Tuning a minibinder against a bacterial carrier domain

A proline at the start of a helix was the landmark of this site on the target, a bacterial carrier domain-containing protein. Around it lay small polar residues, a few hydrophobic ones and several acidic side chains. The structures and binding effects described here were all computed, and none was measured.

Target sequence: MDTDLNNISVKIKRELSDFLGIDMEDVDDETSLKEDLHMDPASITDYIEILSKAGFDTDRLDLTEIETFGDLLEALSSHT

Starting minibinder, 78 residues: SKKREKLLELTKLMTETLERPPPVIIDAYEILDGGIEVTEEELERMINKTKQAVNLFESWFPELMKEPKKILEEILNL

At the start, binder residues L56, F57, W60 and F61 surrounded that proline, target P41. Binder R20 and K49 formed salt bridges with target D40 and E49, respectively, while binder N48 and Q52 hydrogen-bonded to the backbone of a target loop. A script chose the changes, and each step was built on the current lead and compared with it.

1. The first step was V24I/L64I. Binder V24, in helix 2, only grazed target T45 and E49, and binder L64, in helix 4, had no steady contact. The prediction: a better binder, which became the current lead. I24 packed against both target residues, binder R20 picked up target A42, and I64 stayed out of contact. The extra carbon at position 24 plausibly filled a gap, though neither change was tried alone.

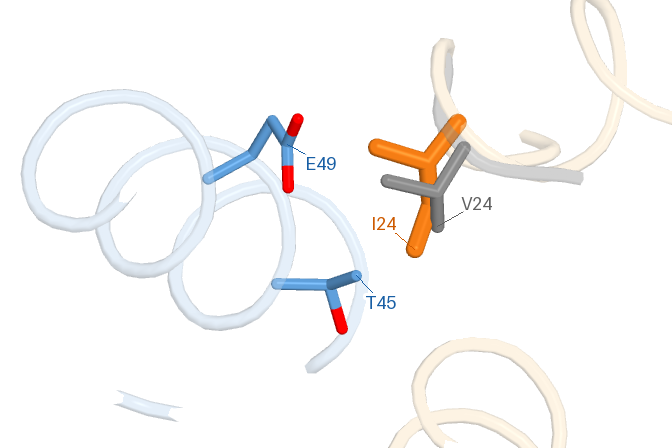
V24I beside target T45 and E49, with the old side chain in gray, the new one in orange and target residues in blue. In every panel, a dashed line is a polar contact in that particular model; the description keeps to bonds found in a majority of the models.

2. E30K reversed a charge in helix 2, where the glutamate had no lasting contact with the target. The change was predicted to be neutral for binding and was not kept. The lysine found no partner either, probably because it sat too far from the target's acidic residues.

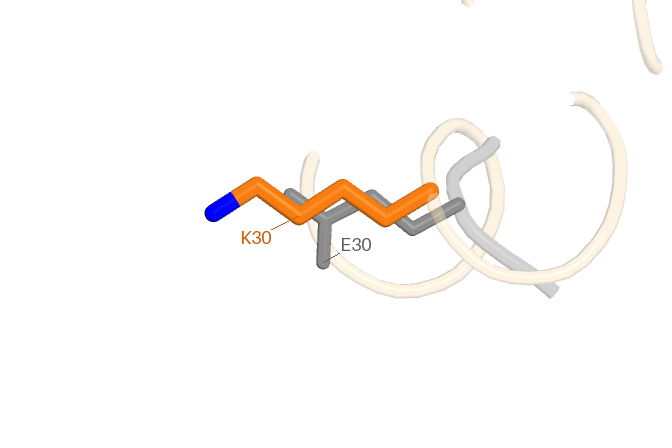
E30K, with no target residue close enough to draw.

3. F57H replaced a helix 3 phenylalanine that rested on target P41 and A42. In the model the change seemed to help, and it was carried forward. H57 touched only P41, while binder R20 gained a hydrogen bond to target S43. A smaller, more polar ring may have let the arginine settle into a better position.

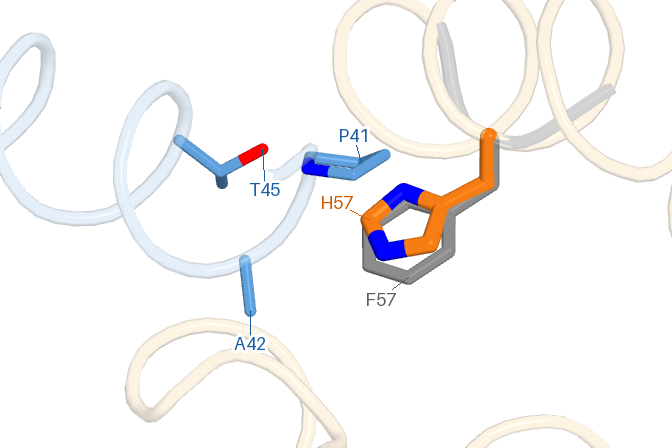
F57H with target P41, A42 and T45.

4. Q52K altered a helix 3 glutamine that hydrogen-bonded to the backbone of target T58, D59 and L61 and leaned on target L63. The computed result: a worse binder, so Q52 stayed. Lysine lay against D59, L61 and L63 but kept only the hydrogen bond to D59. An amide can both donate and accept hydrogen bonds, which likely suited this stretch of backbone better than an amine that only donates.

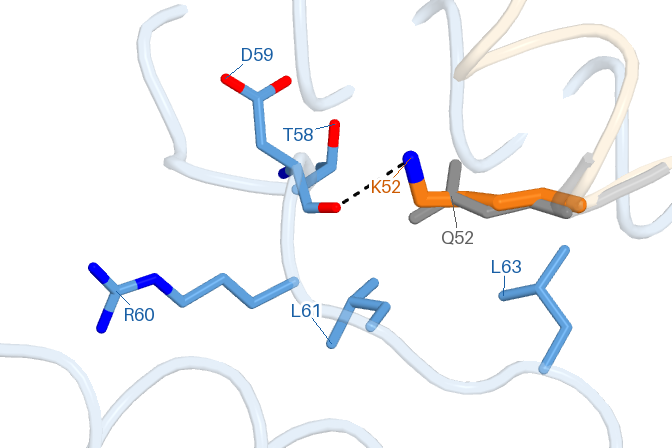
Q52K with target T58, D59, R60, L61 and L63.

5. R20A/R45H replaced two arginines. R20, in a binder loop, engaged target D40, A42 and S43, while R45, in helix 3, had no steady partner at this stage. The pair hurt predicted binding badly and was dropped. A20 merely brushed target A42, as H45 did target D59. Binder K49 shifted toward target T58 and D59, losing its packing on target E49, and binder I24 lost target T45. The missing D40 salt bridge was a likely cause, but this step could not separate the two changes.

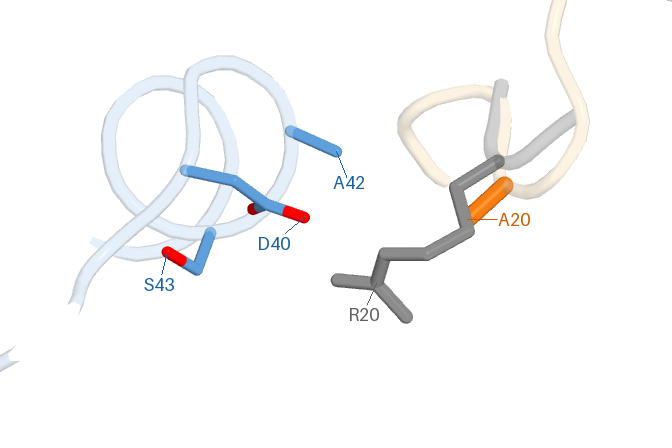
R20A with target D40, A42 and S43.

6. P68M swapped out a helix 4 proline with no regular target contact. The change seemed to do nothing to predicted binding, and the current lead stood. Methionine made no contact either, as expected for a position away from the interface.

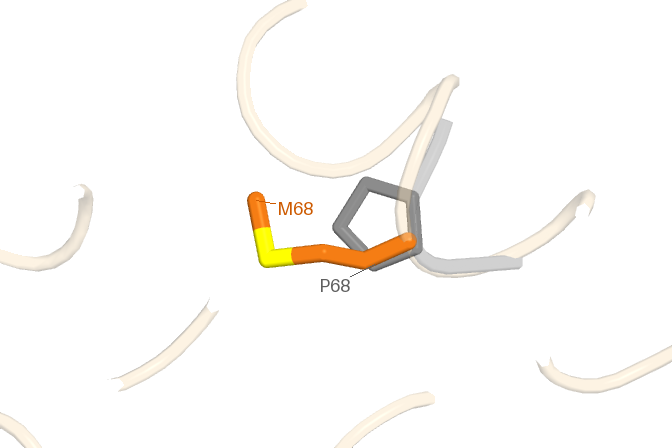
P68M, with no target residue near enough to show.

7. P22Q changed a binder loop proline that sat against target A42 and T45. The prediction: a far worse binder, which was discarded. Glutamine touched the same two residues, binder W60 gained target M39, and binder K49 stopped packing against target E49. Those shifts hardly explained so large a drop. Perhaps the proline's rigid ring had held the loop in shape.

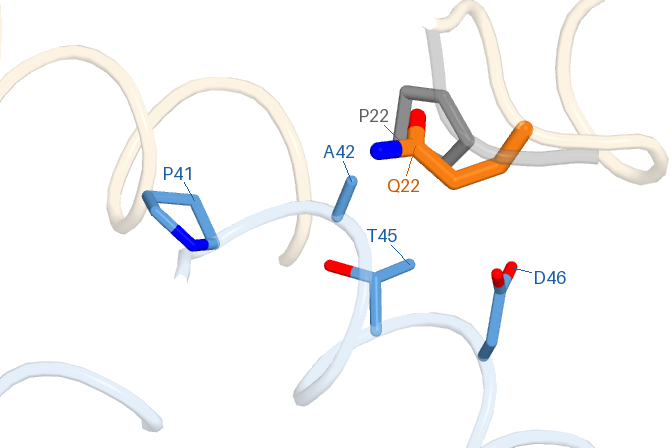
P22Q with target P41, A42, T45 and D46.

8. P23R changed the neighboring proline, in helix 2, which rested against target D46. The change helped predicted binding and joined the current lead. R23 hydrogen-bonded to D46 through its backbone, while binder R20 lost its packing on target A42. Proline has no backbone NH, so the gain plausibly came from offering one to the aspartate.

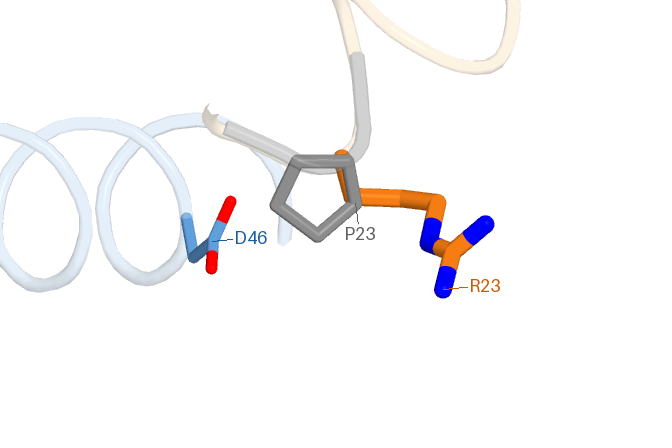
P23R next to target D46.

9. S59T added a methyl group to a helix 3 serine that only skimmed target T64. In the model the change seemed to do nothing, and it was left behind. T59 packed against T64, and binder R20 regained target A42, but these small contacts apparently added little.

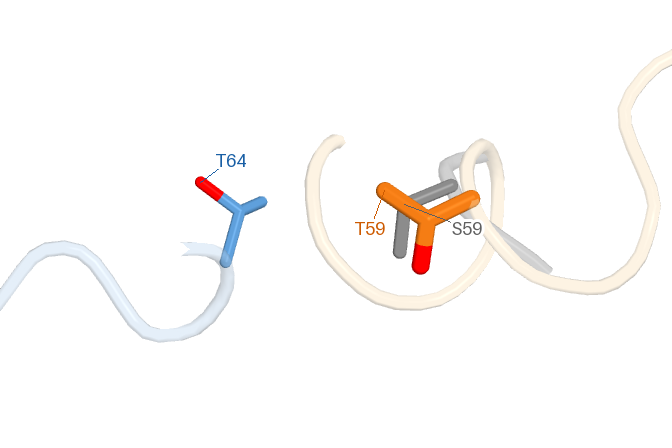
S59T next to target T64.

10. A53T/H57W enlarged two helix 3 residues: A53, which lightly touched target T45, and H57, which lay on target P41. The computed result: a far worse binder, so neither was kept. T53 packed against T45, and W57 against target P41 and A42. Binder R20 traded its hydrogen bond to target S43 for contact with A42, binder P22 lost A42, and binder I24 lost T45. The added bulk probably displaced these neighbors, though each change's share was unknown.

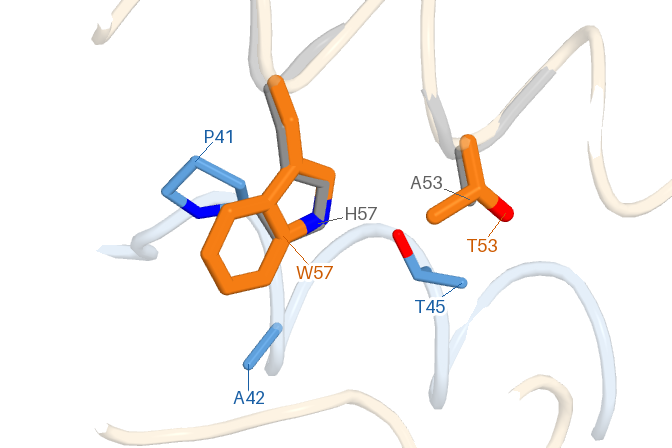
A53T/H57W with target P41, A42 and T45.

11. S59Q put a longer polar side chain in place of the serine that skimmed target T64. The change was neutral for predicted binding and was not adopted. Glutamine made fuller contact with T64, while binder R20 lost its hydrogen bond to target S43. As with threonine, reaching T64 appeared to bring no net benefit.

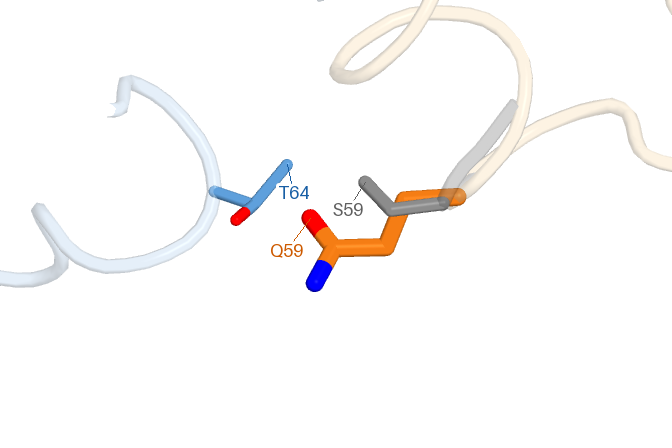
S59Q beside target T64.

12. R20L/F61V altered two binder loop residues. R20 held the salt bridge to target D40 and the hydrogen bond to target S43, and F61 lay against target P41. The pair seemed to hurt in the model and was rejected. L20 only grazed target A42, and V61 had no steady contact. Leucine cannot make arginine's polar bonds and valine lacks the ring's reach, so either loss, or both, could have been responsible.

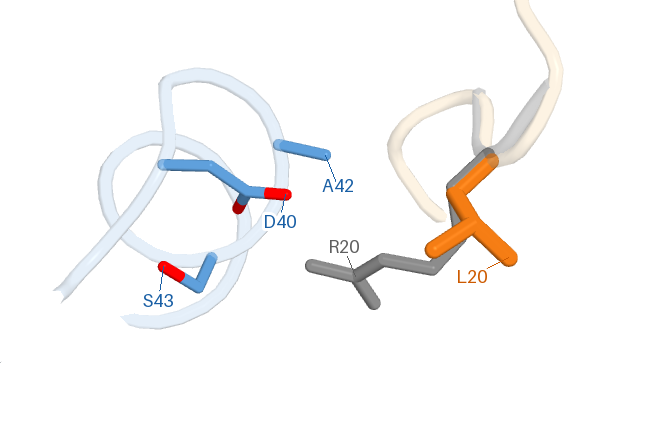
R20L with target D40, A42 and S43.

13. A53L, on its own, enlarged the helix 3 alanine that lightly touched target T45. The prediction: a worse binder, so alanine stayed. Leucine packed against T45, but binder I24 lost its own contact there, as in step 10. That suggested that positions 24 and 53 competed for limited room around the threonine.

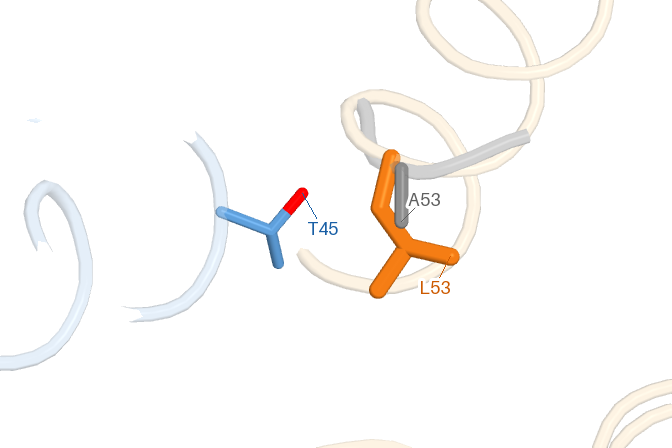
A53L beside target T45.

14. F61Y added a hydroxyl to the binder loop phenylalanine lying on target P41. The change was computed to be neutral for binding, and F61 was retained. Tyrosine kept the P41 contact, so either aromatic ring seemed able to cover the proline.

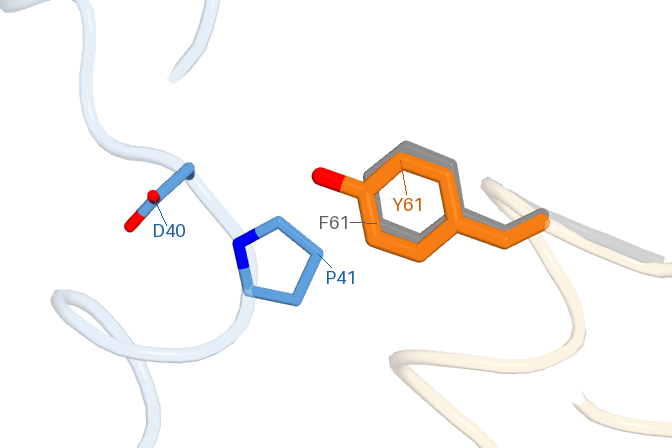
F61Y with target D40 and P41.

15. R23K exchanged the helix 2 arginine whose backbone bonded to target D46. The change seemed to make no difference to predicted binding, and R23 remained. Lysine made the same backbone bond, and binder R20 added a salt bridge to D46. This fitted the backbone explanation from step 8, although both side chains were positive, so charge could also have contributed.

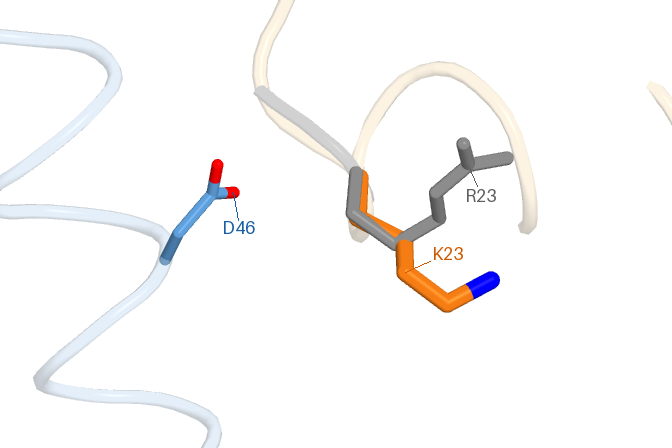
R23K beside target D46.

16. R45S shortened a helix 3 arginine that, in the current lead, formed a salt bridge with target D59. The computed result: no real change in binding, and serine was not taken up. S45 had no lasting contact. The lost bridge may have been worth little, as is common for ion pairs exposed to water.

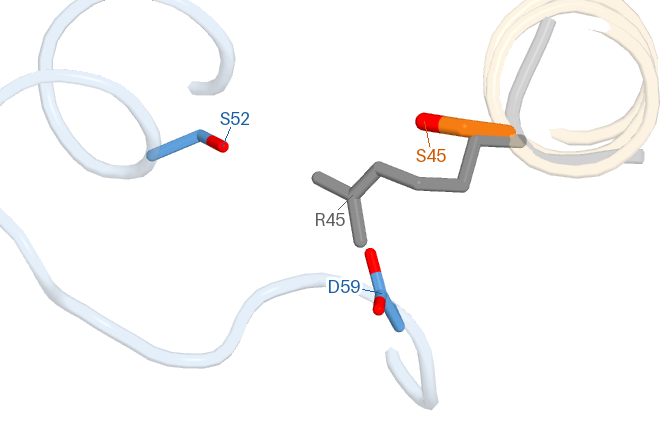
R45S with target S52 and D59.

17. R45K replaced the same arginine, paired with target D59, while preserving its charge. The change was neutral for predicted binding, leaving the current lead in place. Lysine made no steady contact, and binder R20 regained target A42. Again the D59 salt bridge looked dispensable.

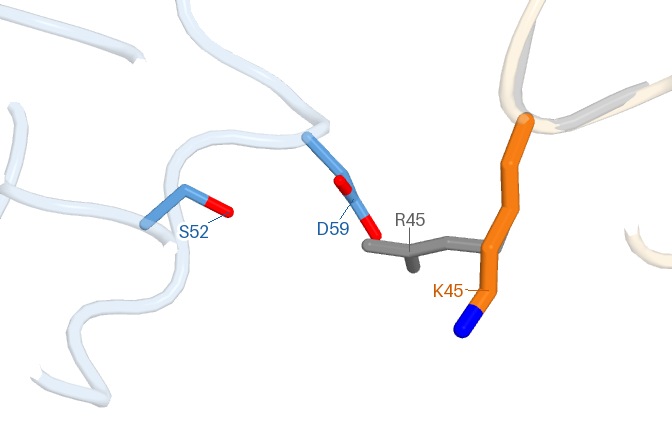
R45K with target S52 and D59.

The best design overall was the one from step 8, carrying P23R/V24I/F57H/L64I. It was predicted to bind far better than the starting design, and its interface was modelled with confidence.

Final sequence: SKKREKLLELTKLMTETLERPPRIIIDAYEILDGGIEVTEEELERMINKTKQAVNLHESWFPEIMKEPKKILEEILNL

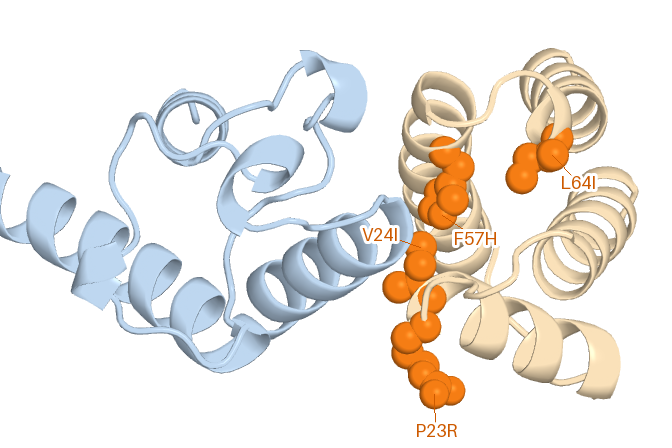
The whole final complex, with the target in pale blue, the binder in pale orange and the side chains that differ from the start as orange spheres.

For this target, the predictions favored a binder that enclosed target P41 with hydrophobic and ring-shaped side chains: L56, W60, phenylalanine or tyrosine at 61, and histidine in preference to phenylalanine at 57. They also favored well-placed polar groups, namely glutamine at binder position 52 for the backbone of target T58, D59 and L61, and arginine or lysine at binder position 23, with a backbone NH available to target D46. Binder R20, facing target D40 and S43, looked worth keeping, although it was only replaced alongside other changes. Binder N48, K49, L56 and W60 all made contacts but were never varied.

Around target T45, the preferred binder arrangement was proline at 22, probably isoleucine at 24, and a small alanine at 53. The predictions argued against adding bulk at 53, giving up that loop proline or trading the amide at 52 for lysine. Changes at binder positions 30, 45, 59 and 68, when made singly, left predicted binding about where it was.